Editing a nanobody against ribosomal protein bS16

An arginine sits on a helix of bacterial small ribosomal subunit protein bS16, its positive charge surrounded by acidic and aromatic neighbours. Beside the helix run strands that offer hydrophobic side chains and exposed backbone. This surface is the target, and the binder is a nanobody of 121 residues. All structures and binding effects here are model predictions, and experiments might show something different.

Target sequence: MAVKIRLQQTGSRNRRTYRVVVMDESKRRDGAVIEYVGFVNPLVKPQQVKIDKERMAYWKSKGALPTPGVAKLLG

Starting nanobody: QVQLQESGGGLVQAGGSLRLSCAASRSISSFDSMNWYRQPPGMQRELVATIAILDYTDYADSVKGRFTISRDRARNTVYLQMNSLKPEDTGVYYCNARGPPTEYYGAREYWGQGTQVTVSS

Backbone model:
Amino acid sequence: MAVKIRLQQTGSRNRRTYRVVVMDESKRRDGAVIEYVGFVNPLVKPQQVKIDKERMAYWKSKGALPTPGVAKLLG
Amino acid sequence: QVQLQESGGGLVQAGGSLRLSCAASRSISSFDSMNWYRQPPGMQRELVATIAILDYTDYADSVKGRFTISRDRARNTVYLQMNSLKPEDTGVYYCNARGPPTEYYGAREYWGQGTQVTVSS
């Protein structure tokens, strides 16, 4: 099972913000979003980051892999 | 404000079955996930089953193959079908709903009052 935790772009091209999403990448049509677990707005300083830490930890315990972008965000 | 009401708990012999229901006071389509937790006697509450976006489901290893989570969006109700029950499944079962973090607020979480499940030998 190819479950990833990754950034998904949202907002307009002039206001790019992101969701942190748990996604089943074995589903090819744009992937299947399992759950949204965060929000990121890099347009403000310091950047706005909101994470559902409990669900993030849950999905990681089930083998979901943070992408490099998410891992950098988490520190 | 969201209210969740569990029902269907009770006493059952080992090997038996129960179906729990969780009725929500508003559309369950507004949540990213609906979950069942349980609290065995003297232990911490643990996640048992989740049903997430597009009916993606996942289960604790201890119940996989025996329990099935489902939902009826028209009735705003989430179910937990529990088959092949064991004494170690005894505990208080809680319904839980979660909304995602947004630009404006963090994750939101709502709990029911719980329903007792007792599985005798």

Numbering runs sequentially along each chain and follows no antibody scheme. The arginine is target Arg55, and it starts out hydrogen bonded to binder Asn35 and Thr50. The nanobody's first two binding loops, CDR1 and CDR2, meet the target strand from Ile34 to Tyr36, and CDR2 also reaches the helix. CDR3 stretches across target Gly38, Lys50 and Asp52. Each round edits the binder and compares the variant with the running best.

Round 1 tests Asp58Ser/Ala107Leu, and predicted affinity goes sharply down. The variant cannot be placed on the target with confidence. Asp58 in CDR2 had a hydrogen bond to target Tyr58 and a salt bridge to target Lys62, which neutral serine cannot reproduce in full. Ala107 in CDR3 lay against target Asp52, where leucine may be too bulky. Either edit could be responsible.

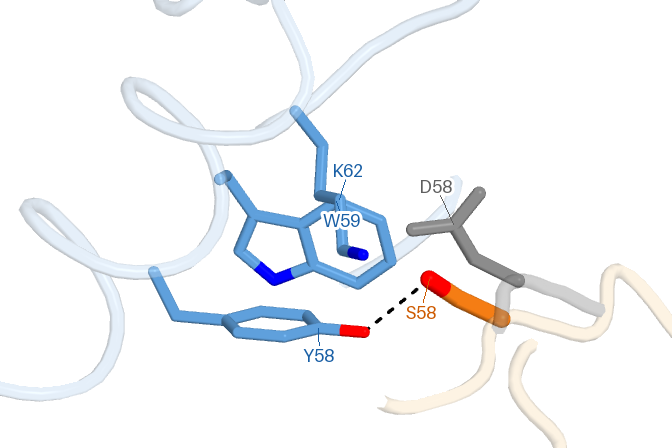
Asp58Ser near target Tyr58, Trp59 and Lys62, with the old side chain gray, the new one orange and target residues blue. Each close-up shows one of several predicted models, with close polar atoms joined by dashes; the description keeps to bonds found in a majority of the models.

In round 2, introducing Ser33Gly/Tyr105Gly greatly lowers predicted affinity, and no reliable binding arrangement emerges. Glycine removes the hydroxyl with which Ser33 in CDR1 bonded to target Glu35. Tyr105 in CDR3 only grazed target Lys50, but a glycine there may leave the loop too flexible.

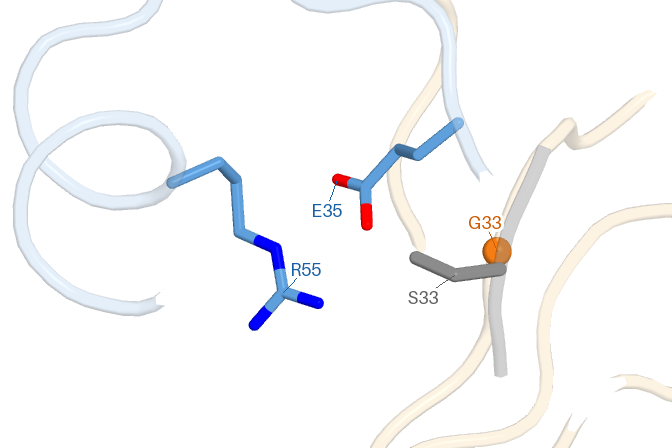
Ser33Gly beside target Glu35 and Arg55.

For round 3, the expected effect of Leu54Ala/Gly106Gln on affinity is beneficial. Binder position 54, in CDR2, has no lasting contact before or after. In CDR3, Gln106 now rests against target Lys50, which glycine hardly reached. That added surface is a plausible source of the gain, though the edits are not tested apart. Both enter the running best.

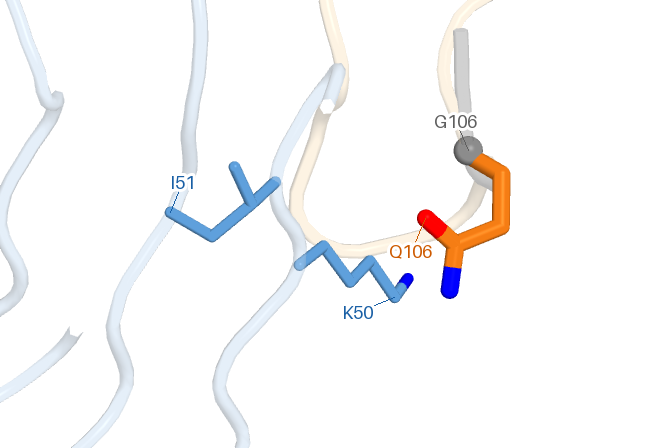
Gly106Gln next to target Lys50 and Ile51.

In the Ile53Met/Thr102Pro variant of round 4, the modelled bond with the target is far weaker than in the running best, and the docking is uncertain. Ile53 in CDR2 lay against target Val33, Ile34 and Tyr36, and methionine swaps its branched shape for a flexible chain. Thr102 in CDR3 made a backbone hydrogen bond to target Lys50. Proline lacks an amide hydrogen and restricts the backbone, so it could disturb that pairing.

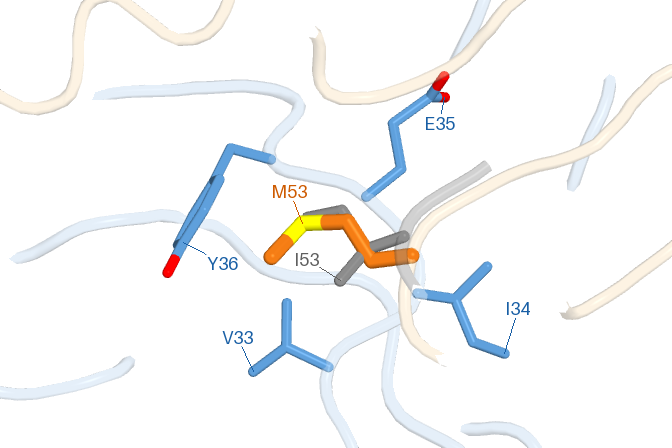
Ile53Met along target Val33, Ile34, Glu35 and Tyr36.

If the binder undergoes Ala52Trp/Ile53Leu/Tyr56Ile/Pro101Asn, as in round 5, its complex is predicted to form much less readily. No dependable structure is available to explain why. All three CDR2 positions touched target Ile34, and Pro101 in CDR3 covered target Val37, Gly38, Lys50 and Asp52. Reshaping both patches at once may leave neither able to fit.

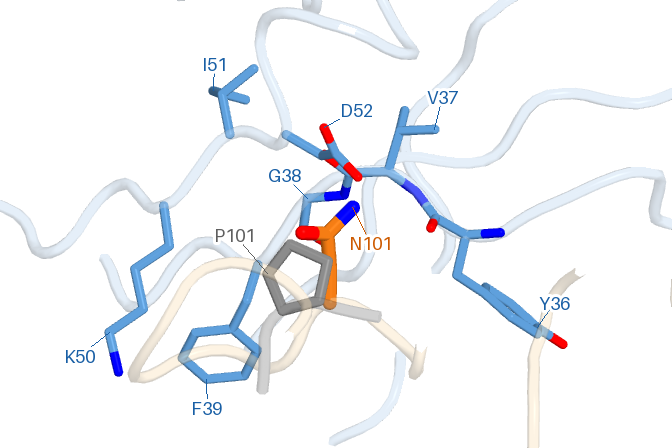
Pro101Asn, laid onto the earlier design's pose, near target Val37, Gly38, Lys50 and Asp52.

Predicted binding with Thr50Tyr/Asp58Arg/Glu103His/Glu109Asp, in round 6, worsens greatly, and the binder finds no convincing position. Tyrosine is much larger than the threonine that bonded to target Arg55. Arg58 brings a positive charge toward target Lys62, the former partner of Asp58, and His103 gives up the carboxylate that paired with target Arg15. Asp109 keeps the negative charge that lay near target Glu54. Broken charge pairing is a likely contributor.

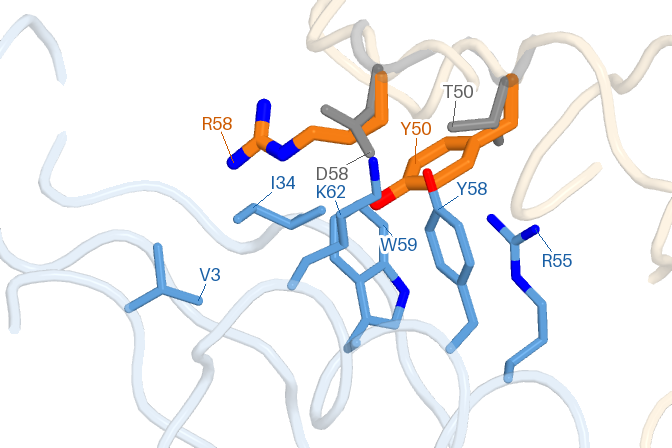
Asp58Arg and Thr50Tyr, laid onto the earlier design's pose, near target Arg55, Tyr58 and Lys62.

Round 7 tries Ala54Trp/Tyr105Trp, and computed affinity falls steeply, with no trustworthy placement. Ala54 had no persistent partner and Tyr105 only brushed target Lys50, so lost contacts do not explain this. The large rings may crowd the interface or reshape their loops.

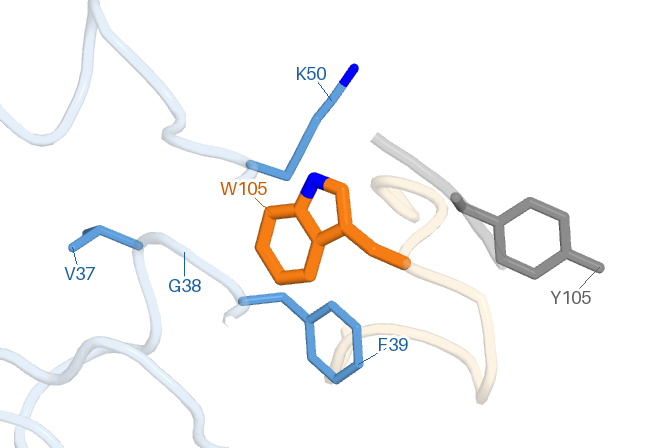
Tyr105Trp near target Gly38, Phe39 and Lys50.

Introducing Asp32Thr/Ala52Thr in round 8 raises predicted affinity. Thr32 in CDR1 keeps the hydrogen bond to the backbone of target Tyr36 and adds contact with that residue and target Glu35. Thr52 in CDR2 still touches target Ile34, and now also bonds to its backbone and meets Glu35. Threonine seems suited to an exposed strand, offering a hydroxyl for the backbone and a methyl for nearby side chains.

The neighbours adjust too. Binder Ala54 reaches target Ile34 and binder Tyr56 reaches target Met1, while Ser33 loses its bond to target Glu35 and Ile53 leaves target Val33 and Ile34. Both edits are carried forward.

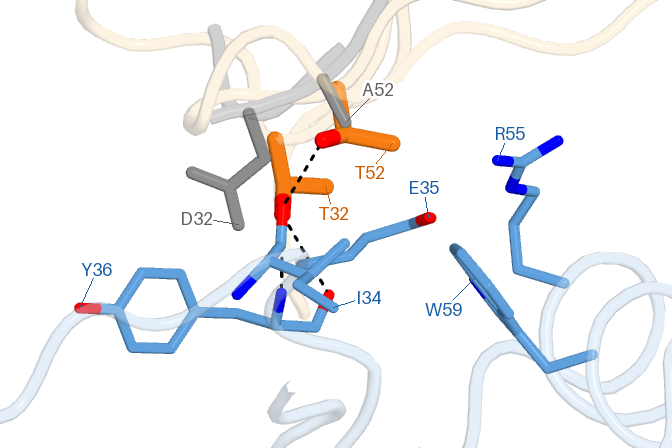
Asp32Thr and Ala52Thr beside target Ile34, Glu35 and Tyr36.

In round 9, the computed effect of Ser33Arg/Ala54Leu is strongly detrimental. Arg33 gains a salt bridge to target Glu35, and Leu54 extends to target Lys27 and Ala32. However, Arg33 also presses its positive charge against target Arg55, which loses its hydrogen bonds to binder Asn35 and Thr50. Framework Leu47 comes off target Tyr58 as well. The new contacts appear to cost the binder its hold on the helix.

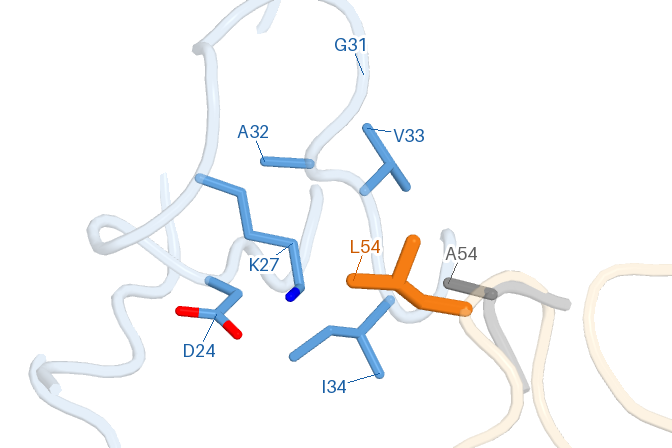
Ala54Leu near target Lys27, Ala32 and Ile34.

Round 10's Thr32Val/Thr50Ser/Tyr56Arg/Tyr105Asn variant is predicted to hold the target far more weakly than the running best, and its orientation is unresolved. Valine lacks the hydroxyl of Thr32, which bonded to the target backbone. Serine lacks the methyl of Thr50, which lay against target Tyr58. Arg56 puts a charge where a ring touched target Met1 and Ile34, while Asn105 replaces a marginal contact. Their shares of the loss cannot be separated.

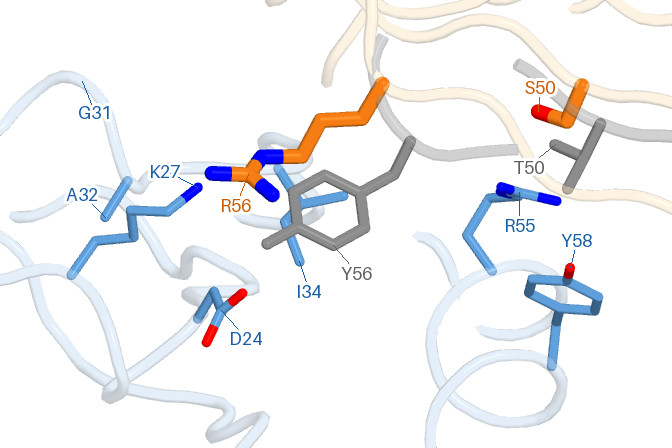
Tyr56Arg and Thr50Ser near target Ile34, Arg55 and Tyr58.

With Thr32Met/Thr52Asp/Asp58Thr/Pro101Leu in round 11, the complex is expected to form far less readily, and no credible pose results. Both threonines that bonded to the target strand are gone, and Asp52 brings a negative charge toward target Glu35. The binder also gives up its charge partner for target Lys62 and the proline covering target Gly38. Any of these could matter.

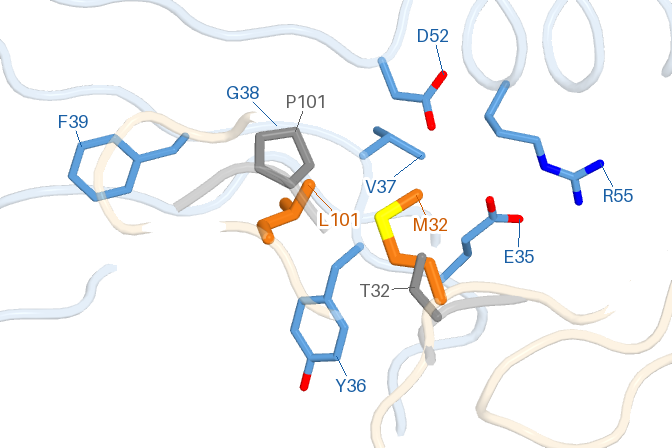
Pro101Leu and Thr32Met, laid onto the earlier design's pose, near target Glu35, Tyr36 and Gly38.

In round 12, modelled binding with Pro100Asp/Tyr104Ala worsens. Pro100 rested on target Tyr36, whereas aspartate only skims target Arg19. Ala104 loses the faint contact that tyrosine had with target Lys50. The rest of CDR3 shifts: Pro101 and Thr102 let go of target Lys50, and Glu103 leaves target Phe39. This suggests that one or both of the original residues help hold the loop in shape.

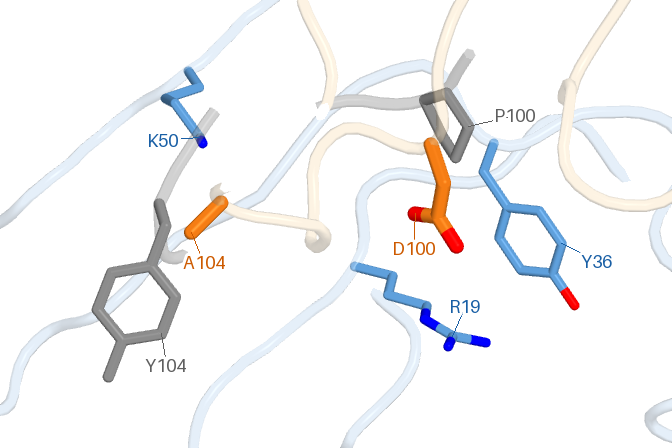
Pro100Asp and Tyr104Ala with target Arg19, Tyr36 and Lys50.

Round 13 brings Thr32Asp/Thr52Ser/Tyr105Arg/Gln106Gly, and predicted affinity goes down. Asp32 and Ser52 keep the hydrogen bonds to the target backbone, but both lose contact with target Glu35. Gly106 gives up target Lys50, which position 105 still hardly touches. Since those bonds survive, the loss hints that the snug fit of threonine and glutamine counts as well.

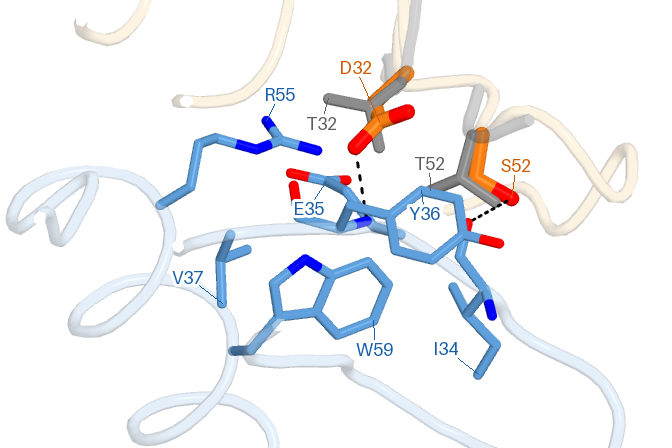
Thr52Ser and Thr32Asp along target Ile34, Glu35 and Tyr36.

Introducing Ser33Asn/Ile53Glu/Pro101Thr/Thr102Ser in round 14 lowers computed affinity by a wide margin. Asn33 bonds to target Glu35 but also leans on target Arg55, which again loses binder Asn35 and Thr50. Glu53 abandons target Tyr36, Thr101 covers less of the strands than proline did, and Ser102 loses the backbone bond to target Lys50. One new hydrogen bond seems poor compensation for loosening every loop.

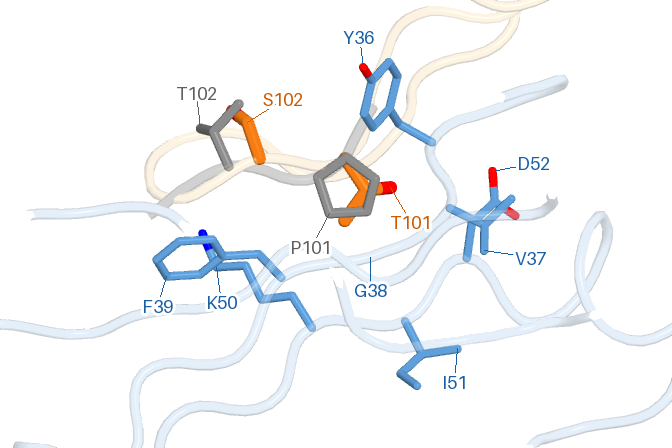
Pro101Thr and Thr102Ser near target Gly38, Phe39 and Lys50.

The predicted effect of round 15's Thr52Phe/Tyr105Arg is detrimental. Phenylalanine reaches target Trp59 but has no hydroxyl for the backbone of target Ile34. Binder Asn35 and Thr50 lose target Arg55, and Leu47 loses target Tyr58, as though the ring wedges the helix away. Arg105 remains peripheral, making position 52 the likelier cause.

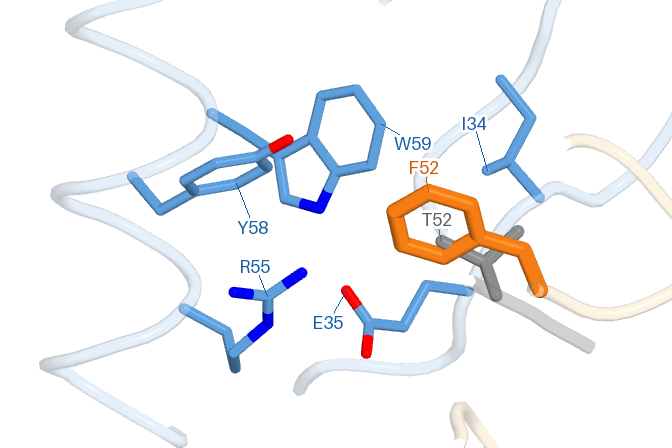
Thr52Phe among target Ile34, Glu35, Arg55 and Trp59.

In the Tyr59Glu/Gly99Leu/Tyr105Arg/Glu109Gln variant of round 16, the bond with the target is predicted to be stronger than in the running best. Gln109 in CDR3 removes a negative charge that sat near target Glu54, so relief of repulsion is a reasonable inference. Glu59 in CDR2 and Leu99 in CDR3 have no stable target contact, and Arg105 only grazes target Lys50, so contacts say little about their roles. All four edits are kept.

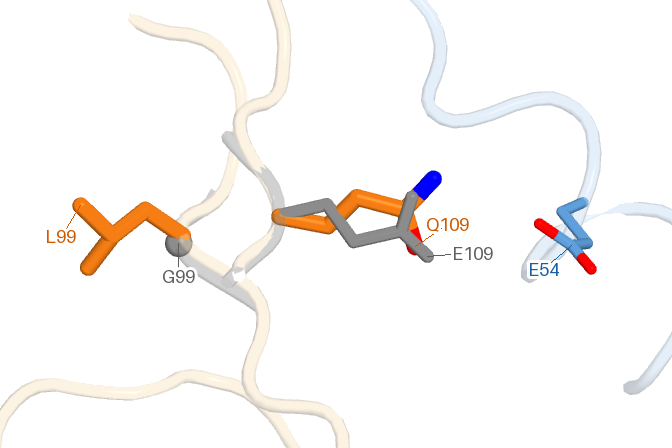
Glu109Gln and Gly99Leu, shown with target Glu54.

If the binder takes Thr52Tyr/Arg98Tyr in round 17, the modelled complex forms much less readily. Arg98 in CDR3 made salt bridges to target Asp52 and Glu54, and tyrosine replaces them with a neutral hydrogen bond to Asp52. Binder Tyr52 reaches target Tyr58 and Trp59 but drops the backbone bond to target Ile34. Thr32 also loses its backbone bond, and Asn35 loses target Arg55. Added aromatic surface apparently cannot replace these polar links.

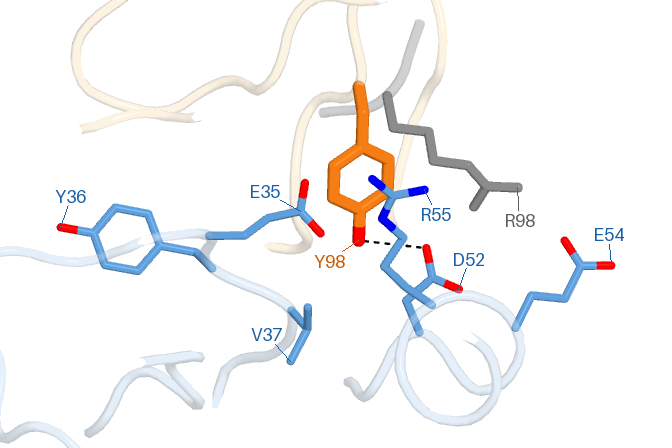
Arg98Tyr near target Asp52, Glu54 and Arg55.

Expected binding with Thr52His/Tyr56Asp/Asp58Gly/Gln106Pro, in round 18, worsens. His52 trades the backbone bond at target Ile34 for a bond to target Glu35. Asp56 loses most of the contact that tyrosine made with target Met1, Ile34 and Trp59. Gly58 forfeits the links to target Tyr58 and Lys62, and Pro106 leaves target Lys50. Binder Ile53 regains its hold on target Ile34, seemingly too little to offset this.

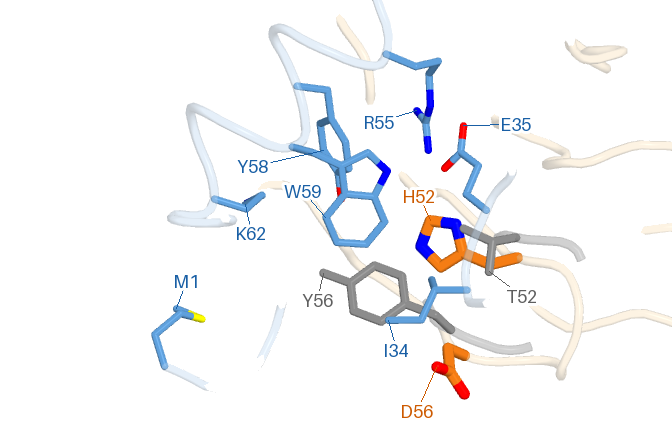
Thr52His and Tyr56Asp near target Met1, Ile34, Glu35 and Trp59.

Round 19 tests Ser33Tyr/Ile53Arg/Arg98Thr/Pro101Thr, and predicted affinity drops heavily, leaving the binder's placement in doubt. Tyr33 adds bulk near target Arg55, and Arg53 replaces a hydrophobic contact with target Tyr36. Thr98 cannot form the salt bridges to target Asp52 and Glu54, and Thr101 removes the ring that covered target Val37 and Gly38. No single edit can be blamed.

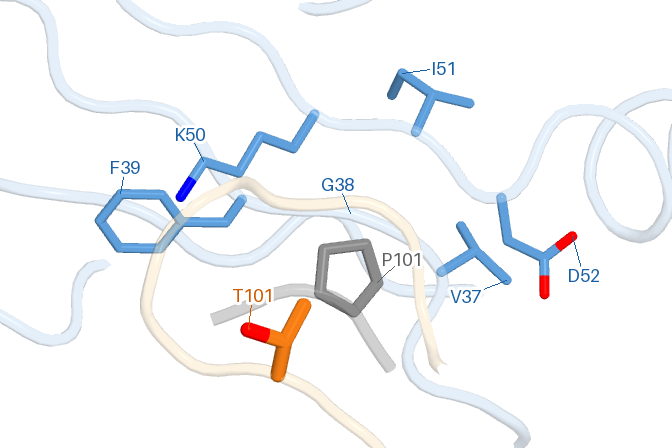
Pro101Thr, laid onto the earlier design's pose, near target Val37, Gly38, Lys50 and Ile51.

The best design overall is the one from round 16, which carries Asp32Thr/Ala52Thr/Leu54Ala/Tyr59Glu/Gly99Leu/Tyr105Arg/Gly106Gln/Glu109Gln. It is predicted to bind far better than the starting nanobody, and its interface is modelled with confidence.

Final nanobody: QVQLQESGGGLVQAGGSLRLSCAASRSISSFTSMNWYRQPPGMQRELVATITIADYTDEADSVKGRFTISRDRARNTVYLQMNSLKPEDTGVYYCNARLPPTEYRQARQYWGQGTQVTVSS

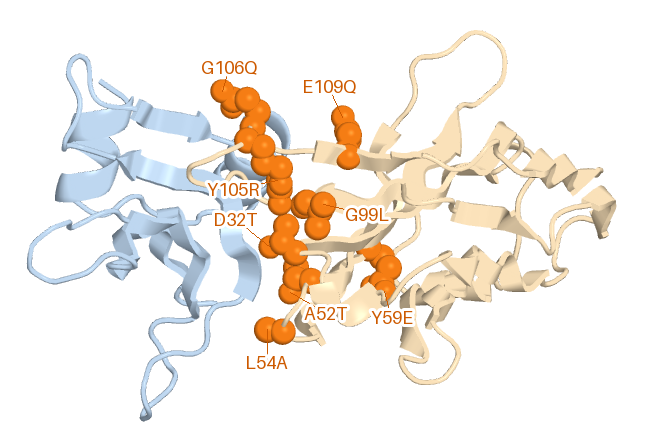
The whole final complex, with the target pale blue, the binder pale orange and side chains that differ from the start as orange spheres.

Because edits always came in groups, the advice for any one position is an inference. Along the target strand from Ile34 to Tyr36, the predictions favor threonines at binder positions 32 and 52, which bond to the backbone while fitting against the side chains. Ile53, a small Ala54 and aromatic Tyr56 supply hydrophobic cover around them.

On the helix, the predictions favor Asn35 and Thr50 as neutral partners for target Arg55, with Leu47 against target Tyr58. Charges do best when matched: binder Asp58 with target Lys62, binder Arg98 with target Asp52 and Glu54, and binder Glu103 with target Arg15. Neutral glutamine at position 109 appears to suit the space beside target Glu54. In CDR3, the favored design keeps Pro100 and Pro101 against the strands, with the backbone of Thr102 and Glu103 and the side chain of Gln106 holding target Lys50.

The predictions disfavor rings at binder position 52, replacements for Ser33, and the loss of the CDR3 prolines or the salt bridges. Above all, they disfavor new contacts that come at the expense of the hydrogen bonds to target Arg55.